The target is a DUF559 domain-containing protein from Sphingomonadales.

Target sequence: MPRDLSKARELRDNLSLPEGLLWRLLKGSPDGVHFRSQHPIGDYVLDFYCAKAKVAFEIDGIAHDMGDRPERDAARDAWLKGLGIEVVRIPATDVLKSPEDVAESIVRYCKR

Starting nanobody, numbered sequentially along the chain: EVQLVESGGGLVQAGGSLRLSCVASGIDIDGDYMAWYRQPPGNERDWVATIGDTETAYADSVKGRFTVSRDNAKNTLYLQMNSLEPEDTATYYCWDLDYRIWGQGTLVTVSS

Modelled complex:
Amino acid sequence: MPRDLSKARELRDNLSLPEGLLWRLLKGSPDGVHFRSQHPIGDYVLDFYCAKAKVAFEIDGIAHDMGDRPERDAARDAWLKGLGIEVVRIPATDVLKSPEDVAESIVRYCKR
Amino acid sequence: EVQLVESGGGLVQAGGSLRLSCVASGIDIDGDYMAWYRQPPGNERDWVATIGDTETAYADSVKGRFTVSRDNAKNTLYLQMNSLEPEDTATYYCWDLDYRIWGQGTLVTVSS
């Protein structure tokens, strides 16, 4: 069933700085690899998702102060793994330090 | 034709302040993801600060002392550097993600 599209649209409109930076590099299907931003699946929303490779990429580590979720959710990852989806976590600082290198690595990972 | 030119570097005593400018030509920087990086003598280039559409982020080493800002009317990115320390000595580079270009750098030397 489709998930709440309103929530996914809202999250895309409010991307964090490292998420927005990385999305500008991943949109447009670099090297033929297509990504979705803020992809809803089950009760979760994935930061970036490559359906062809079945890999989700999650940006971790830059919290906007109070109320931030834990960096890892073992139940979420196990549920996604049950669907055949791998979760790769990327430190927000890596994106900020070397955004083009990070994007290139993501694309290469999806093409193996 | 398209160019970023940094200025405002120089020699300053520890505890002092400098304001760097990055003037863009041939492009309009309004809404671009832009960043400051620095390369200390004999070391690798380090990330300093990033500005997106509405958000900013800072390396931990400069947080609270440096402020990145943008004046779209002057097509200029700024870095206000306060409470300078000798470890801030570096060549500072301006980067525009949307146009994938770098400036040529401006040297900042902080003496103790």
């Amino acid at each position: 069933m489709p998930r709440d599209l309103s929530k996914a649209r809202e999250l895309r409109d409010n991307l964090s700085l490292p998420e927005g930076l990385l999305w500008r590099l991943l949109k447009g299907s670099p090297d033929g690899v297509h990504f979705r931003s803020q992809h809803p699946i089950g009760d979760y929303v994935l930061d970036f998702y490559c359906a062809k490779a079945k890999v989700a990429f999650e940006i971790d580590g830059i919290a906007h102060d109070m109320g931030d979720r834990p960096e890892r959710d073992a139940a979420r990852d196990a549920w996604l793994k049950g669907l055949g989806i791998e979760v790769v976590r990327i430190p927000a600082t890596d994106v900020l330090k070397s955004p083009e290198d990070v994007a290139e690595s993501i694309v290469r990972y999806c093409k193996r | 034709e398209v160019q970023l030119v940094e200025s405002g570097g120089g020699l300053v005593q520890a505890g002092g302040s400098l304001r760097l400018s990055c003037v863009a030509s041939g492009i309009d920087i309004d809404g671009d993801y832009m960043a400051w990086y620095r390369q200390p003598p004999g070391n690798e280039r380090d990330w300093v600060a990033t500005i997106g559409d509405t958000e900013t982020a800072y390396a931990d080493s400069v947080k609270g002392r440096f402020t990145v800002s943008r004046d779209n009317a002057k097509n200029t990115l700024y870095l206000q550097m306060n409470s300078l320390e000798p470890e801030d000595t570096a060549t500072y580079y301006c980067w525009d993600l949307d146009y994938r270009i770098w400036g040529q750098g401006t040297l900042v030397t902080v003496s103790s």

All structures and outcomes here are computed predictions, which only experiments could confirm.

The first mutant, Y33->H in the binder's CDR1, ranks far worse than the starting design, which serves as the reference. The tyrosine lies against a target helix, across L17, G20, L21 and R24. With histidine, the binder has no reliably predicted position on the target. A smaller, more polar ring probably covers this largely nonpolar patch less well.

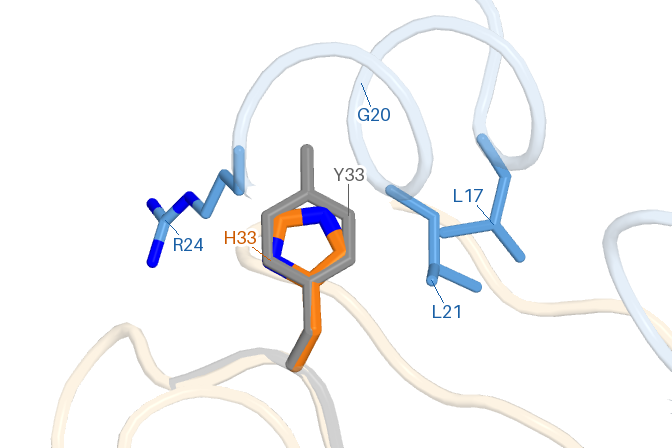
Y33->H overlaid on the reference pose near target L17, G20, L21 and R24, with the old side chain gray, the new one orange and target residues blue. These views use one predicted model apiece and draw its polar contacts as dashes; the text follows the consensus of the predictions, so the two can differ.

R100->Y, in CDR3, ranks worse and is not kept. The binder's arginine rests against target L25. Tyrosine keeps that contact and also reaches target E100, while binder T50 picks up target L21. Added contacts therefore need not improve a design. One possible reason is that a positive side chain suits the neighborhood of the acidic E100 better than a neutral ring does.

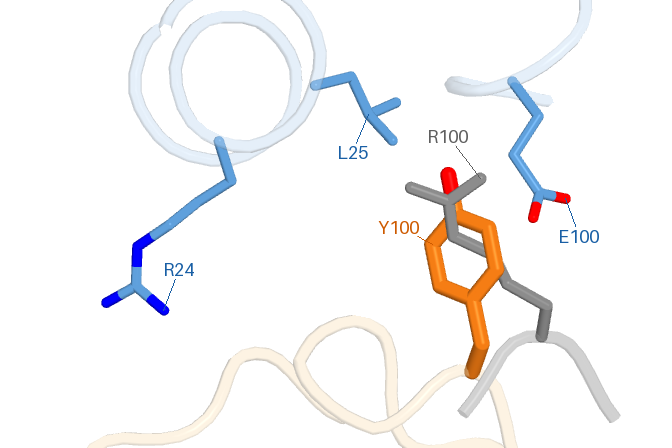
R100->Y with target R24, L25 and E100.

Combining Y33->I, E55->G, T56->Y and R100->W gives a mutant that ranks far worse. In the reference, binder Y33 covers the target helix and R100 meets target L25. In CDR2, E55 lies against target L17 and hydrogen bonds to its backbone, while T56 only grazes it. The mutant cannot be placed with confidence, so the damage cannot be apportioned, although the earlier histidine result makes the loss of Y33 a suspect.

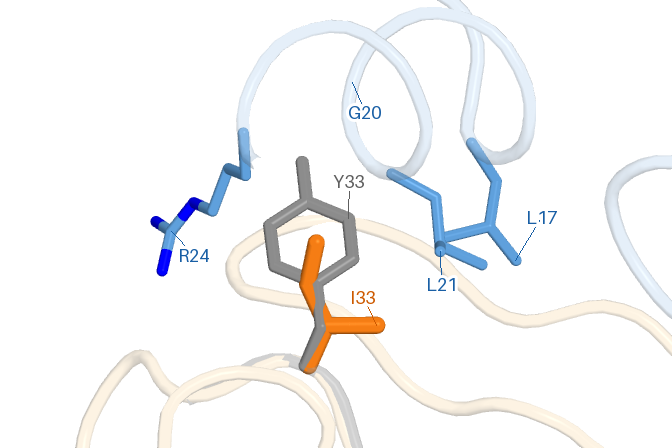
Y33->I overlaid on the reference pose, with target L17, G20, L21 and R24.

The mutant with T50->L and T56->V in CDR2 and L97->Y and D98->V in CDR3 ranks far worse. Binder T50 originally touches target L17, which T56 brushes. Binder L97 fits against target L21, R24 and L25, and D98 forms a salt bridge with that arginine. No dependable complex emerges after the substitutions. Larger side chains at 50 and 97 may crowd the helix, and valine cannot replace the charge at 98, but these effects are not separated.

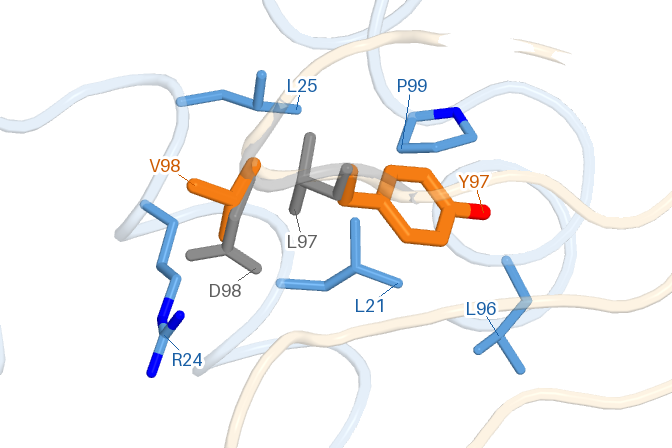
L97->Y and D98->V superimposed on the reference pose, with target L21, R24, L25, L96 and P99.

With E55->Q in CDR2 and Y99->R in CDR3, the design ranks better and becomes the reference. Binder E55 hydrogen bonds to the backbone of target L17. Q55 bonds to the backbone of target L15 and lies against S16 and L17, where a loop enters the helix. Glutamine can donate as well as accept hydrogen bonds, which may suit exposed backbone. Binder position 99 makes no consistent target contact with either side chain, but because the substitutions arrive together, neither can take sole credit.

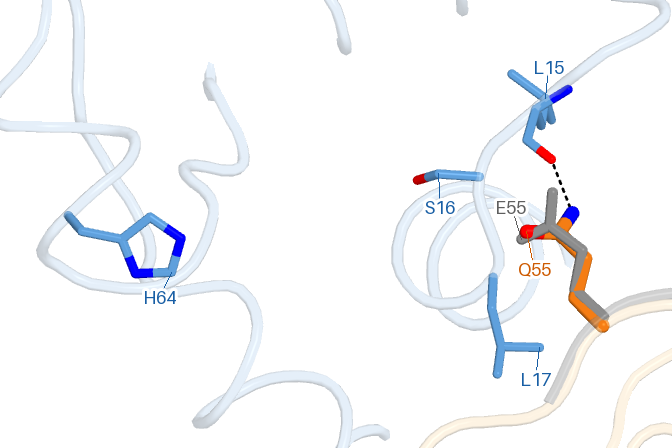
E55->Q with target L15, S16, L17 and H64.

L97->V, in CDR3, ranks better than this new reference and is carried forward. The binder's leucine at this stage contacts target L21 and L25, and valine keeps both. Nearby, binder R100 regains the contact with target L25 that it has in the starting design. The shorter, branched side chain may fit the leucine patch more comfortably while leaving room for its neighbors.

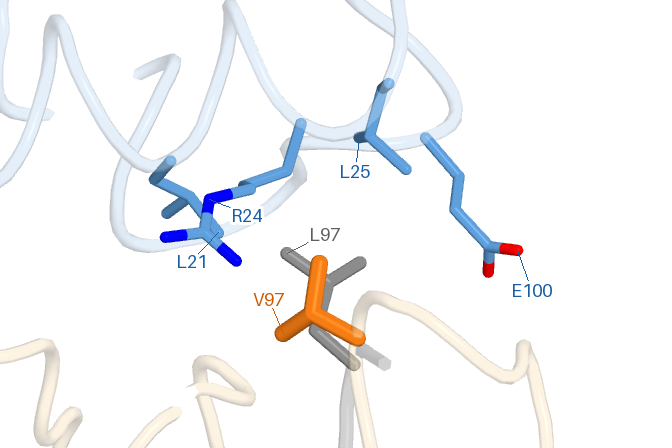
L97->V with target L21, R24, L25 and E100.

Pairing T50->V with R100->V makes the design rank far worse. Binder position 50 nearly loses touch with target L17, and position 100 trades target L25 for E100, whose charge valine cannot complement. The rest of the interface shifts too. Binder Y37 loses a hydrogen bond to the backbone of target K97, binder W47 leaves that lysine, and Q55 leaves target S16. New contacts form between binder Y37 and target P99 and between binder W95 and target L25, along with a salt bridge from binder E44 to target K97. These gains apparently do not make up for the losses.

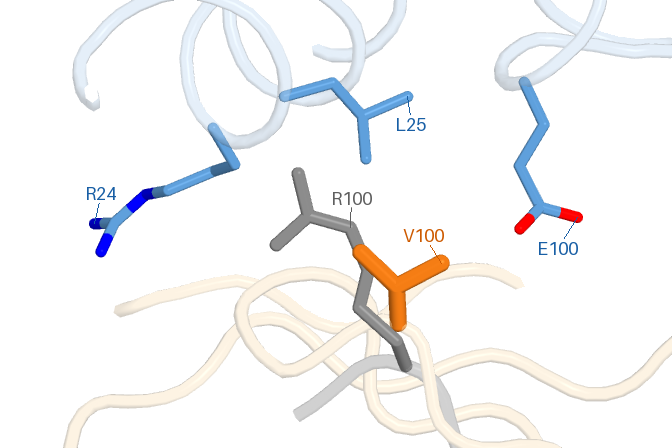
R100->V with target R24, L25 and E100.

D28->T, in CDR1, leaves the ranking about the same, and the reference stands. Neither aspartate nor threonine holds a contact with the target, which is consistent with the charge here mattering little.

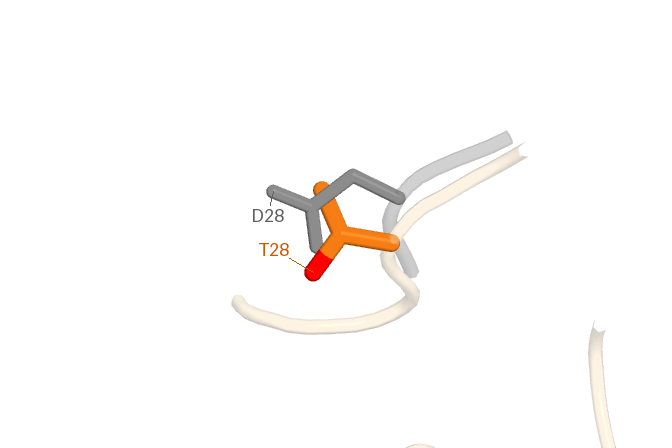
D28->T, with no target residue near enough to draw.

The nearby substitution D30->S ranks about level with the reference and is not adopted. This CDR1 position also has no lasting contact with the target before or after the change. Belonging to a CDR does not by itself put a residue in the interface.

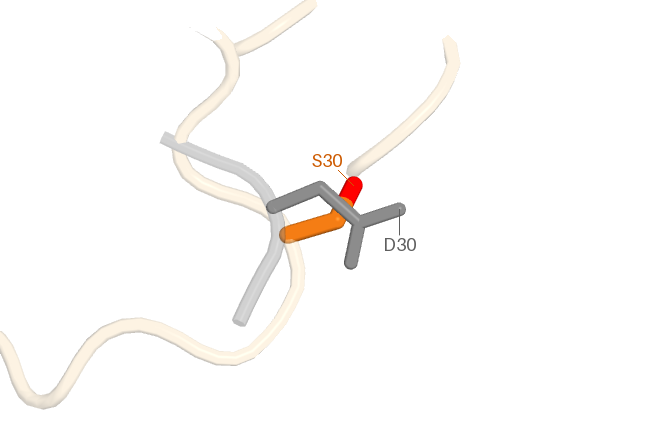
D30->S, with no target residue close enough to appear.

Together, G52->D and D53->A in CDR2 rank far worse. In the reference, binder G52 just skims target L17, and D53 forms a salt bridge with target R24. The prediction finds no convincing arrangement for the mutant. Moving the acid back by a residue plausibly costs the charge pair and pushes a carboxylate toward a hydrophobic leucine, though either change could dominate.

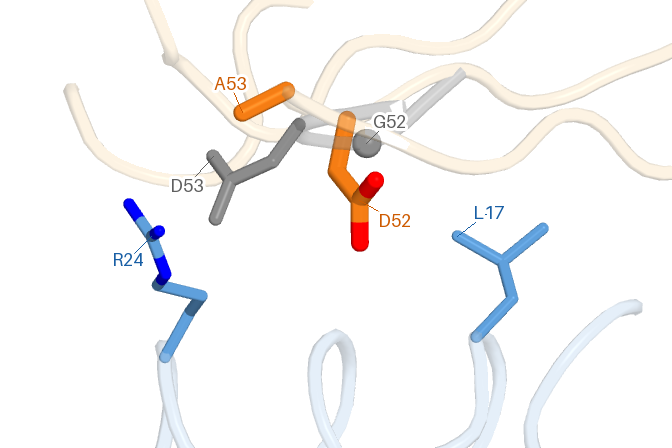
G52->D and D53->A overlaid on the reference pose, with target L17 and R24.

A mutant carrying Y33->R, I51->T, Q55->I and D98->V ranks far worse. Binder I51 has only a marginal contact with target L17, but the other substitutions remove the ring on the target helix, the amide that bonds to the backbone of target L15 and L17, and an acid paired with target R24. The new contacts are unknown because the binder's placement is uncertain. Arginine at 33 might also repel target R24.

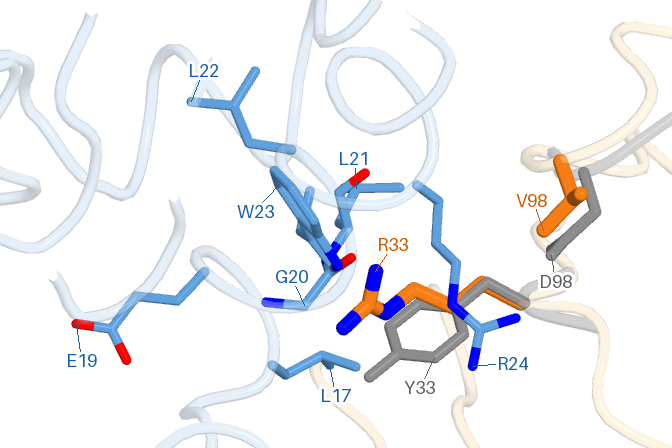
Y33->R and D98->V laid over the reference pose, with target L17, E19, G20, L21, L22, W23 and R24.

G52->A with D98->N ranks far worse. Alanine at binder position 52 grazes target L17 much as glycine does. Binder N98 still lies against target R24, but the salt bridge is gone. Also lost are the hydrogen bond from the backbone of binder G31 to R24 and the contact of binder R100 with target L25. Asparagine is close to aspartate in shape, so the result suggests that charge matters at 98, although a need for glycine at 52 could contribute as well.

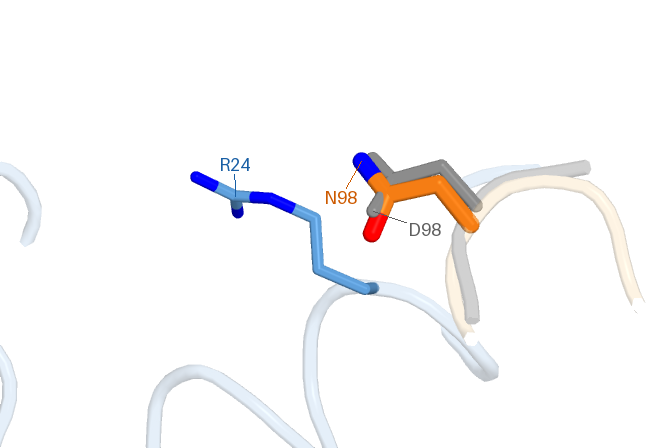
D98->N with target R24.

When G31->L accompanies Y33->H in CDR1, the design ranks far worse. The reference uses the backbone of G31 to hydrogen bond with target R24, beside the stretch of helix covered by Y33. The mutant yields no trustworthy model of the complex. Histidine at 33 is already damaging alone in the starting design, so this result says little about leucine at 31.

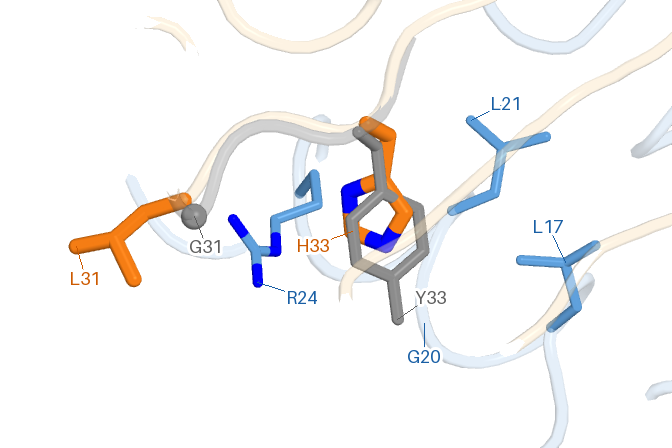
Y33->H and G31->L superimposed on the reference pose, with target L17, G20, L21 and R24.

The combination of D28->T in CDR1 with D53->E, T54->G and A57->E in CDR2 ranks better, and all four substitutions enter the reference. Binder E53 preserves the salt bridge to target R24 with a longer side chain. Where binder A57 touches only target L96, E57 reaches L17 too, probably using the nonpolar stem of the glutamate. Binder positions 28 and 54 remain without stable target contacts. The wider reach at 57 is a plausible explanation, but it is not tested separately, and D28->T alone makes little difference.

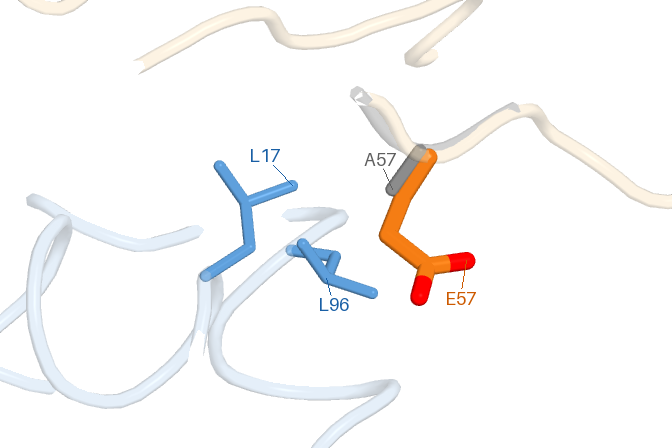
A57->E with target L17 and L96.

Against that reference, G31->S, Y33->N, T56->I and D98->Y together rank far worse. Binder T56 is only at the fringe of target L17, whereas G31, Y33 and D98 all engage target R24, through backbone, ring and charge respectively. The mutant's position on the target is unresolved. Disruption around that arginine is a reasonable inference, since asparagine lacks the ring's broad surface and tyrosine lacks the acid's charge.

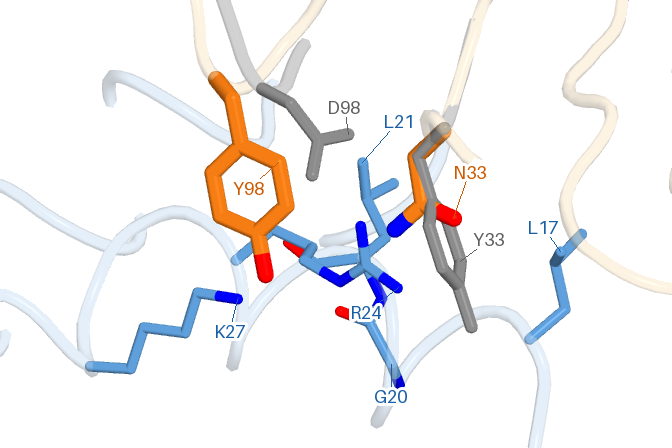
Y33->N and D98->Y overlaid on the reference pose, with target L17, G20, L21, R24 and K27.

T50->S, a single substitution in CDR2, ranks far worse. Both threonine and serine contact target L17, so the contacts do not explain the drop. Serine lacks only a methyl group, which may be needed to fill space beside the leucine or to steady the binder's own strand. A chemically conservative change can carry a large predicted cost.

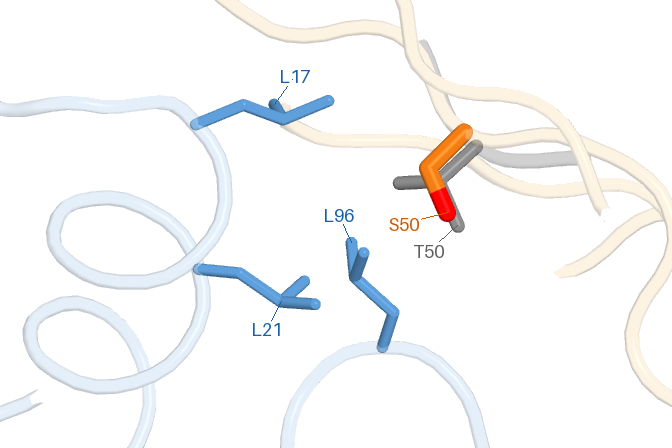
T50->S with target L17, L21 and L96.

Introducing G52->M, E57->D, D98->F and R100->P produces a mutant that ranks far worse. In the reference, binder G52 sits at the edge of target L17, E57 spans target L17 and L96, D98 pairs with target R24, and R100 rests on target L25. No reliable binding geometry is predicted for the mutant. Added bulk at 52, shorter reach at 57, lost charge at 98 and proline's constraint on the CDR3 backbone are all possible causes.

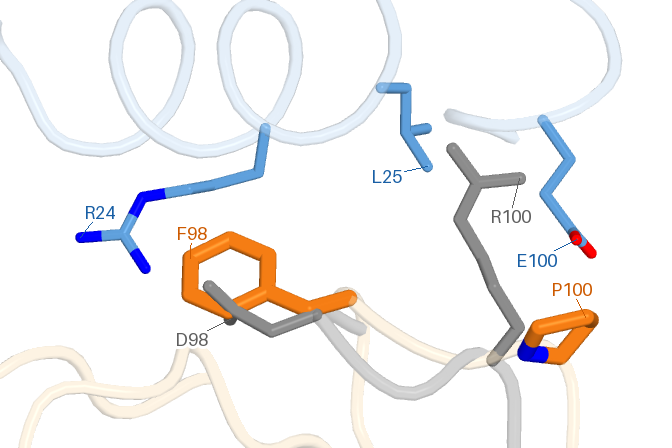
D98->F and R100->P laid over the reference pose, with target R24, L25 and E100.

The best design overall carries D28->T, D53->E, T54->G, E55->Q, A57->E, L97->V and Y99->R. It ranks far better than the starting nanobody, and its interface is predicted with confidence.

Final sequence: EVQLVESGGGLVQAGGSLRLSCVASGITIDGDYMAWYRQPPGNERDWVATIGEGQTEYADSVKGRFTVSRDNAKNTLYLQMNSLEPEDTATYYCWDVDRRIWGQGTLVTVSS

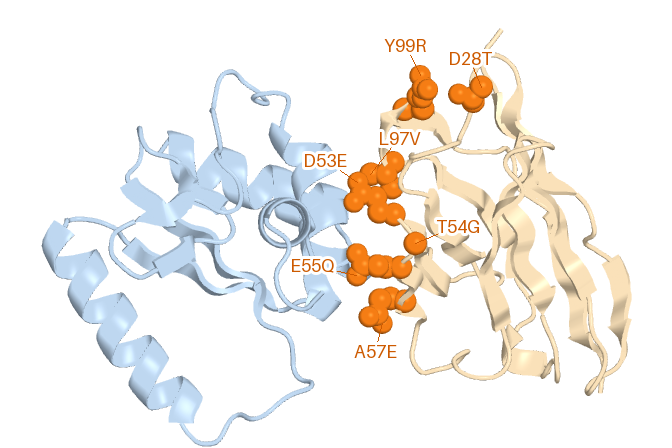
The whole final complex, with the target pale blue, the binder pale orange and side chains that differ from the start shown as orange spheres.

The predictions favor a binder that covers the target's helical leucines, L17, L21 and L25, with closely fitted side chains. That means tyrosine at binder position 33, threonine over serine at 50, valine over leucine at 97 and arginine over tyrosine at 100, each supported by a single substitution. Around target R24, they favor acids at binder positions 53 and 98, joined by the backbone of G31. Glutamine at 55, bonding to the target backbone, and glutamate at 57, spanning target L17 and L96, also belong to the preferred design, although the evidence for these polar positions comes from combined substitutions. Binder framework residues Y37 and W47 meet target L96 and K97, and binder W95 meets target P99 and E100, but no alternatives are tested there.

The predictions argue against replacing Y33, trimming T50, neutralizing the acids beside target R24 or adding a side chain at binder G52, with the last two seen only in combination. Binder positions 28 and 30, which lack steady target contacts, tolerate the small polar replacements tried.